The target is a bacterial DUF2442 domain-containing protein: MATATFEVKTYEIKIARELNASSDGTKLKFPAYILCRGEGYHVVVYVLDDTSPVPANTFIPERKRGTIFVPRWQFEWFVDLLRNETPVYCYLNNDAPNWNALYTGQEPVGEHEL

The starting binder is an antibody Fv: VH: QVQLVQSGAEVKKPGSSVKVSCKASGGKLHSYEDSWVRQAPGQGLEYLGWILPVLGFVKYNEKFKGRVTITADKSTSTAYMELSSLRSEDTAVYYCARSSNKSEYDGGLDYWGQGTMVTVSS VL: DVVMTQSPLSLPVTLGQPASISCRSSQSLVREYGTTSLYWFQQRPGQSPRRLIYKVSNRASGVPDRFSGSGSGTDFTLKISRVEAEDVGVYYCMQERKLIPTFGQGTKLEIK

Co-folded model of the target and the binder:
Amino acid sequence: MATATFEVKTYEIKIARELNASSDGTKLKFPAYILCRGEGYHVVVYVLDDTSPVPANTFIPERKRGTIFVPRWQFEWFVDLLRNETPVYCYLNNDAPNWNALYTGQEPVGEHEL
Amino acid sequence: QVQLVQSGAEVKKPGSSVKVSCKASGGKLHSYEDSWVRQAPGQGLEYLGWILPVLGFVKYNEKFKGRVTITADKSTSTAYMELSSLRSEDTAVYYCARSSNKSEYDGGLDYWGQGTMVTVSS
Amino acid sequence: DVVMTQSPLSLPVTLGQPASISCRSSQSLVREYGTTSLYWFQQRPGQSPRRLIYKVSNRASGVPDRFSGSGSGTDFTLKISRVEAEDVGVYYCMQERKLIPTFGQGTKLEIK
């Protein structure tokens, strides 16, 4: 089992009618992705249409690279997290890659608006 | 440097439950894995399960699934292991151990608590 | 489950002599992506275990250079080049190739 956690320092969003990429020899077509980078690691959150089987998430420790494949309705959740929270962290696991996730730390009590 | 301090020794009757705590101090790791390992008197190490507190993921050794519950409180940096339906065979020292998940080169139970003796007897 | 088998289970050694402990896994610990999650722990009498070796051959911080780890696939070895009195204790290998780690039975090192 190899795992990593990193703080997301930058993110990039691309949205189009159709985007194309290769991921480890697999050709992918999708409407959007989010590229998150930090601490020499990166994760690509691929946003999929409803029409295809969901590829397995991955973590390649030697490349410090992970993937998260999500359905279209989760896209705005990931964007919202990245836009509104700091710090944001990413967890990657090569033996349980479905656990690959973005997450936040704890919010201090009393700092939120009513 | 992380220090893991466990709750004190306990004497329990068969059929009861025990909950052992493990408090971390020092270090500034936001992400870590807390493991529970036991050692019966004169015996080897036996792994119970682990938790990733930041995401709430838990994995149990199938031998103990159904009797062991592992939880954590991130606000107090404390992990818990509860073992139910105690038997005399559960008499052991229970350890917590922590793995940093910052690098695949540094994992593998970096820090250990002092151990908690749990004695199950009539 | 990955079964870890240590030999010998009891190892009497004369001070200053080398010692060698074998650990074998029931399944290959080789990964597509490189590192082998094989660890060695030392437990001195009356103490908690401590990590000696991580990822087959890397010494943990504060571990003397007389300790070394080697091996691949299913066969792994811990060596102590010159045994000292403080090395008395039980040594465990552990695999973390799967989500639930498993330990070897332990090897008790004694001075004779």

Binder residues carry H: (heavy chain) or L: (light chain), target residues have no prefix, and numbering is sequential along each chain. The site includes the target's N-terminal Met1 and the strand through Thr5, an aromatic patch of Tyr89, Tyr91, Trp99 and Tyr103, and the acidic Glu39, Glu62, Asp95 and Glu107.

All structures and outcomes here are model predictions, untested by experiment. Each variant is compared with its parent, the best design up to that point.

## Variant 1

H:Phe57 rests against Trp99, and L:Tyr33 against Ile60. Is the effect of H:F57L with L:Y33R on affinity enhancing, neutral or detrimental?

Prediction: Strongly detrimental. No reliable pose emerges, so the loss of aromatic packing is only a possible explanation.

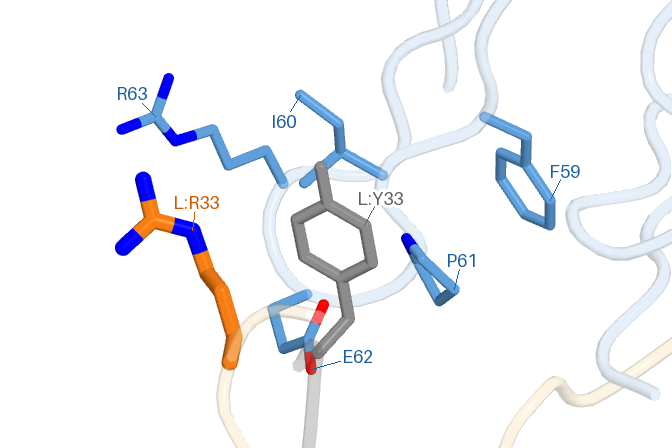
L:Y33R near Ile60, Glu62 and Arg63, with the old side chain gray, the new one orange and target residues blue. These views use one predicted model apiece and draw its polar contacts as dashes; a bond that most other predictions lack is treated as absent in the text.

## Variant 2

H:Asn101 touches Thr3 and hydrogen-bonds to Thr5, while L:Tyr33 meets Ile60. Is it true that H:N101Q with L:Y33N would impair recognition?

Prediction: True, severely. The binder cannot be placed confidently. Glutamine may be too long beside the strand, or asparagine too small and polar to cover Ile60.

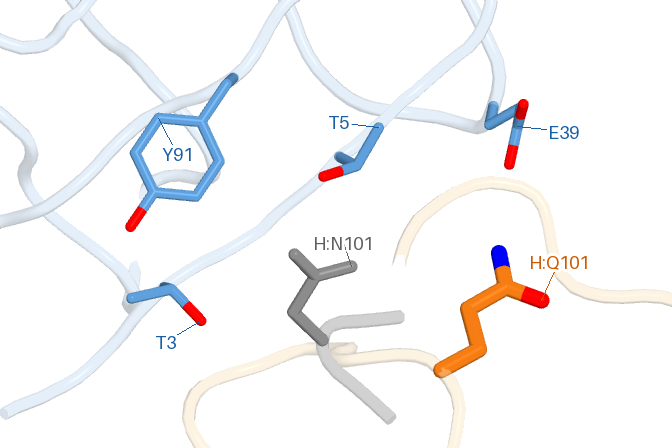
H:N101Q, laid onto the parent's pose, near Thr3, Thr5, Glu39 and Tyr91.

## Variant 3

H:Leu52 lies against Tyr91, and L:Tyr33 against Ile60. What do H:L52F and L:Y33T do to binding?

Prediction: They weaken it. The pose is uncertain, though phenylalanine could crowd Tyr91 and threonine could fall short of Ile60.

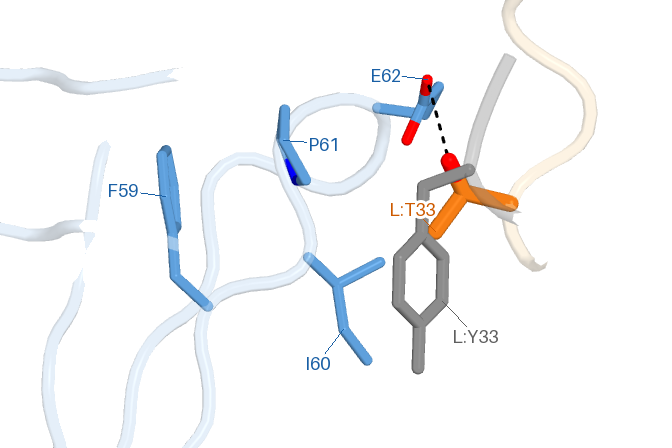
L:Y33T near Phe59, Ile60, Pro61 and Glu62.

## Variant 4

H:Ser31 hydrogen-bonds to Thr5, and L:Leu99 contacts Met1, Asp95 and Ala96. Do H:S31G and L:L99P reduce affinity?

Prediction: Yes, affinity seems to decrease. No dependable structure shows why, but glycine removes a hydrogen-bonding hydroxyl and proline may distort its loop.

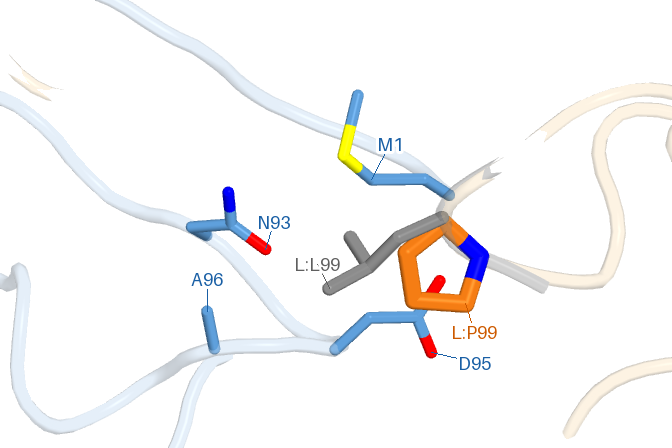
L:L99P near Met1, Asp95 and Ala96.

## Variant 5

H:Leu55 sits among Tyr91, Ala101 and Tyr103, and L:Arg97 forms a salt bridge with Asp95. Is H:L55Y with L:R97K deleterious to binding?

Prediction: Yes, highly deleterious, and the pose is unresolved. Tyrosine may overfill the leucine's space, while lysine keeps arginine's charge but has less reach.

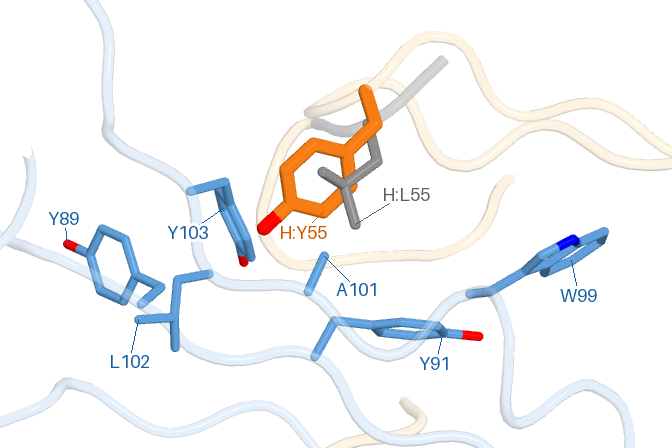
H:L55Y, laid onto the parent's pose, near Tyr91, Ala101 and Tyr103.

## Variant 6

H:Ser31 and H:Asn101 both hydrogen-bond to Thr5. Is H:S31F with H:N101E enhancing, neutral or detrimental for affinity?

Prediction: Strongly detrimental, so the starting design remains the parent. Without a trustworthy pose, one can only suspect that a bulky ring or an added negative charge fits poorly around Thr5.

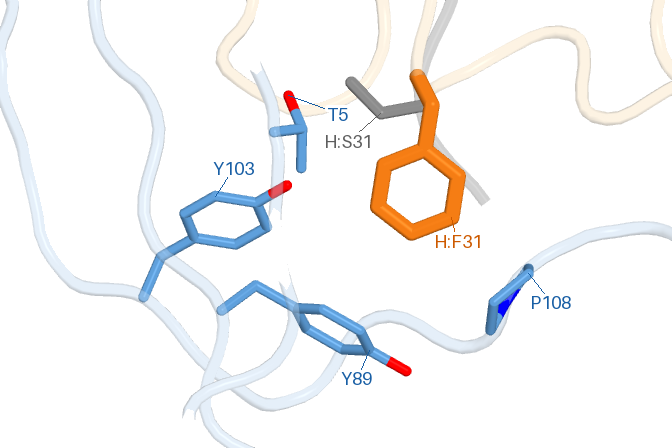
H:S31F near Thr5, Tyr89 and Tyr103.

## Variant 7

H:Gly27 in CDR-H1 has no lasting target contact. L:Glu96 in CDR-L3 touches Met1 and bonds with it backbone to backbone. Is it true that H:G27R with L:E96H would impair recognition?

Prediction: Not true; recognition improves, and this variant becomes the parent. L:His96 keeps the same contacts, H:Arg27 finds no steady partner, and H:His30 gains a hydrogen bond to Tyr103. The contacts explain little, though a more positive binder may suit this acidic site.

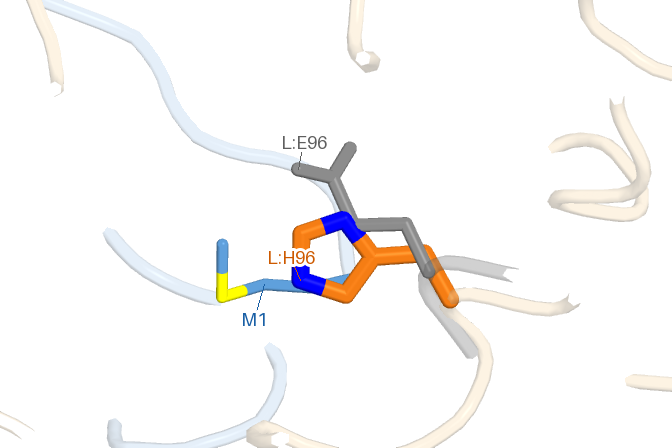
L:E96H beside Met1.

## Variant 8

H:Glu33 hydrogen-bonds to Thr3, and L:Ser37 to the backbone of Met1. What do H:E33Y and L:S37Y do to binding?

Prediction: They strengthen it, and both carry forward. Both tyrosines lie against Met1, and L:Tyr37 also reaches Ala2. Glu62 now touches L:Tyr33 and hydrogen-bonds to L:Thr35 instead of L:Gly34. Enclosing the hydrophobic methionine with rings probably helps, though neither substitution is tested alone.

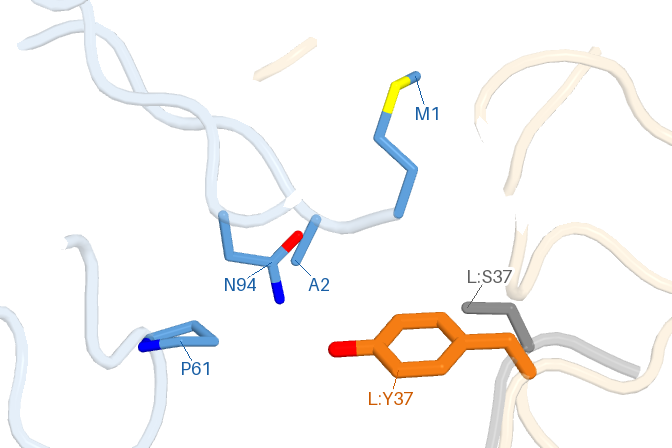
L:S37Y near Met1, Ala2 and Asn94.

## Variant 9

H:Asn101 touches Thr3 and pairs with the backbone of Thr5. L:Arg31 hydrogen-bonds to the backbone of Asn94 and forms a salt bridge with Asp95. Do H:N101V and L:R31S reduce affinity?

Prediction: Yes, affinity seems to fall. H:Val101 contacts Thr3, Ala4 and Tyr91 without the backbone bond, and L:Ser31 loses steady contact with the target. The new packing apparently cannot repay the lost polar interactions.

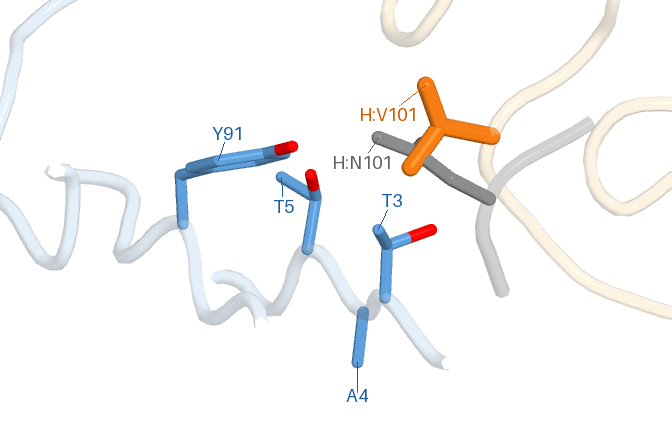
H:N101V near Thr3, Ala4, Thr5 and Tyr91.

## Variant 10

H:Lys28 grazes Val109 and Glu113, while L:Leu99 contacts Met1, Asp95 and Ala96. Is H:K28Y with L:L99D deleterious to binding?

Prediction: No, it is roughly neutral, and the parent stays. H:Tyr28 makes no stable contact. L:Asp99 gains a backbone hydrogen bond to Asp95, which may offset the lost packing and the closeness of like charges.

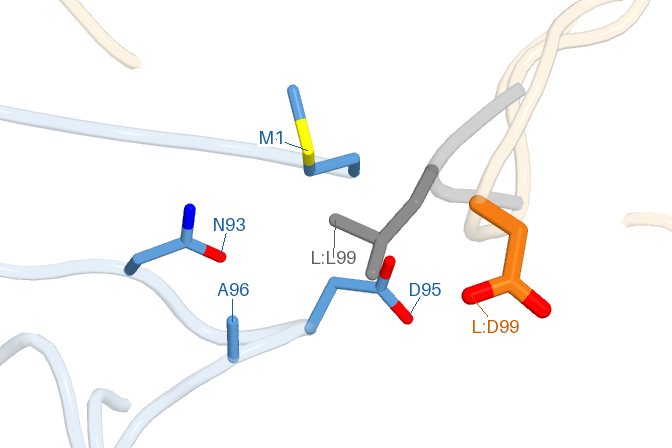
L:L99D near Met1, Asp95 and Ala96.

## Variant 11

H:Asp106 only brushes Met1, while L:Arg31 engages Asn94 and Asp95. Is H:D106S with L:R31K enhancing, neutral or detrimental for affinity?

Prediction: Neutral, so neither is kept. H:Ser106 touches Ala2 and Thr3 and bonds to the latter's backbone. L:Lys31 loses the hydrogen bond to Asn94 but preserves the salt bridge. Set beside the serine in variant 9, this suggests that positive charge matters here.

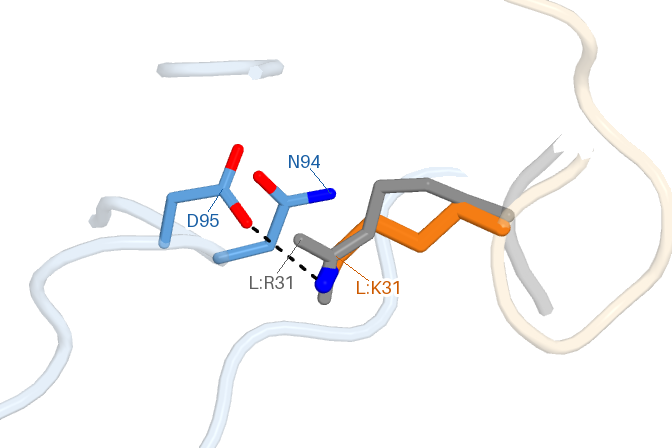
L:R31K near Asn94 and Asp95.

## Variant 12

H:Leu55 contacts Tyr91, Ala101 and Tyr103, and L:Tyr33 spans Ile60, Glu62 and Arg63. Is it true that H:L55V with L:Y33T would impair recognition?

Prediction: True, severely. H:Val55 reaches only Tyr103, and L:Thr33 only Glu62, to which it hydrogen-bonds. Elsewhere, H:His30 leaves Tyr89 and H:Phe57 meets Tyr91. The shorter side chains probably leave too much surface uncovered.

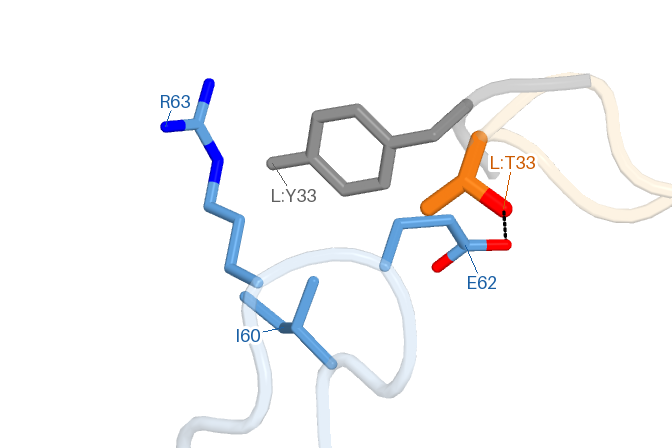
L:Y33T near Ile60, Glu62 and Arg63.

## Variant 13

H:Trp50 rests on Met1 and Trp99, and H:Ser103 hydrogen-bonds to Tyr41. What do H:W50Y and H:S103D do to binding?

Prediction: Nothing notable; binding holds steady and the parent stays. H:Tyr50 keeps the packing and adds a hydrogen bond to Tyr91, but H:Asp103 leaves Tyr41 and merely skims Thr3. H:His30 gains contacts around Glu107, while L:Leu99 slips off Asp95 and Ala96. Gains and losses may cancel.

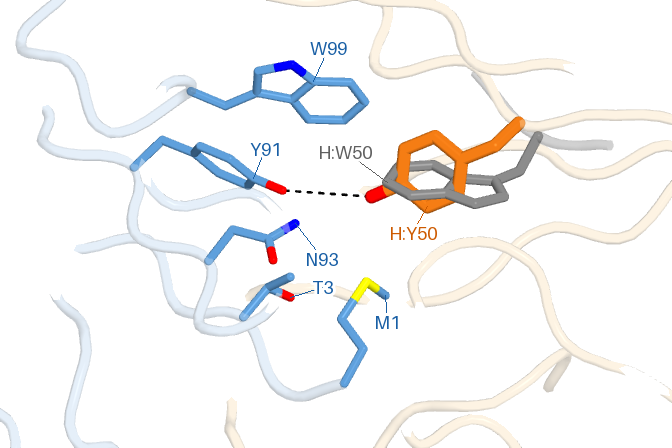
H:W50Y near Met1, Tyr91 and Trp99.

## Variant 14

H:Ser31 in CDR-H1 hydrogen-bonds to Thr5, and H:Ser103 in CDR-H3 to Tyr41. Do H:S31R and H:S103V reduce affinity?

Prediction: No, affinity seems to increase, and both are kept. H:Arg31 forms salt bridges with Glu39 and Glu107, touches Tyr89 and bonds to the backbone of Thr5. H:Val103 lies against Glu39 and Tyr41 and pairs backbone to backbone with Thr5. The pose shifts: H:Tyr33 trades Met1 for hydrogen bonds to Thr3 and Tyr91, and H:Lys102 releases Glu39. Arginine's reach and charge plausibly suit this acidic corner, unlike glycine or phenylalanine, but the gain belongs to the pair.

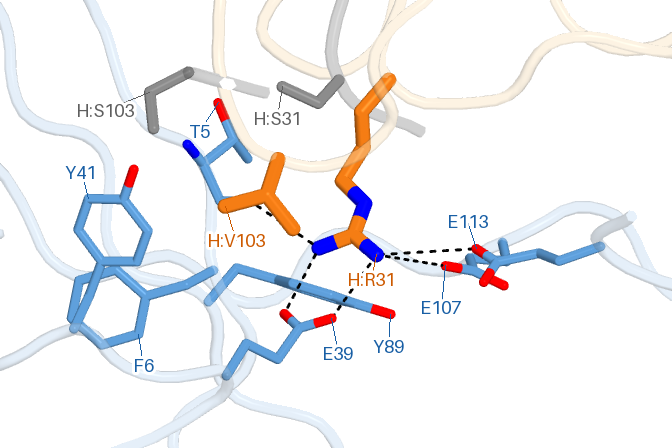
H:S31R and H:S103V near Thr5, Glu39, Tyr41, Tyr89 and Glu107.

## What does this target want from a binder?

Variant 14 is the best overall, carrying H:G27R, H:S31R, H:E33Y, H:S103V, L:S37Y and L:E96H. It is predicted to bind far better than the start, with moderate confidence in the modelled interface.

Its sequence is: VH: QVQLVQSGAEVKKPGSSVKVSCKASGRKLHRYYDSWVRQAPGQGLEYLGWILPVLGFVKYNEKFKGRVTITADKSTSTAYMELSSLRSEDTAVYYCARSSNKVEYDGGLDYWGQGTMVTVSS VL: DVVMTQSPLSLPVTLGQPASISCRSSQSLVREYGTTYLYWFQQRPGQSPRRLIYKVSNRASGVPDRFSGSGSGTDFTLKISRVEAEDVGVYYCMQHRKLIPTFGQGTKLEIK

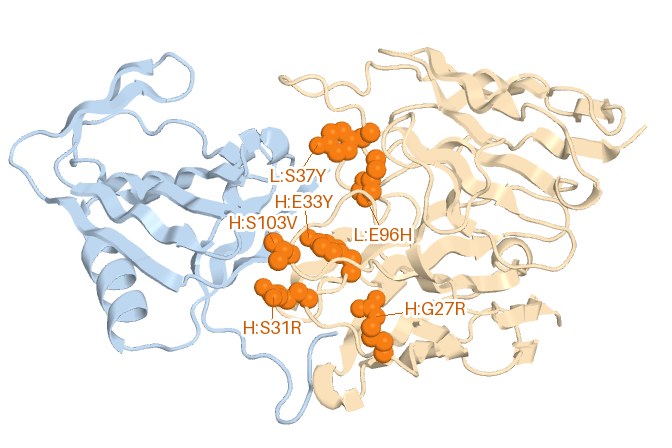
The final complex, with the target pale blue, the binder pale orange and side chains that differ from the start as orange spheres.

Because substitutions come in pairs, preferences at single positions are inferences. The predictions favor rings around Met1 (H:Trp50, H:Tyr105, L:Tyr37 and L:His96), backbone pairing with the N-terminal segment (L:His96, H:Tyr105 and H:Val103), and H:Tyr33 linking Thr3 to Tyr91. They favor hydrophobic cover for the aromatic patch from H:Leu52, H:Val54, H:Leu55 and H:Phe57, and a large ring over Ile60 from L:Tyr33. Positive side chains suit the acidic edges, with H:Arg31 facing Glu39 and Glu107, and L:Arg31 and L:Arg97 facing Asp95.

Tyrosine at H:50, lysine at L:31 and aspartate at L:99 appear tolerated. The predictions argue most consistently against replacing L:Tyr33, H:Leu55 or H:Asn101, since every variant that does so fares worse than its parent.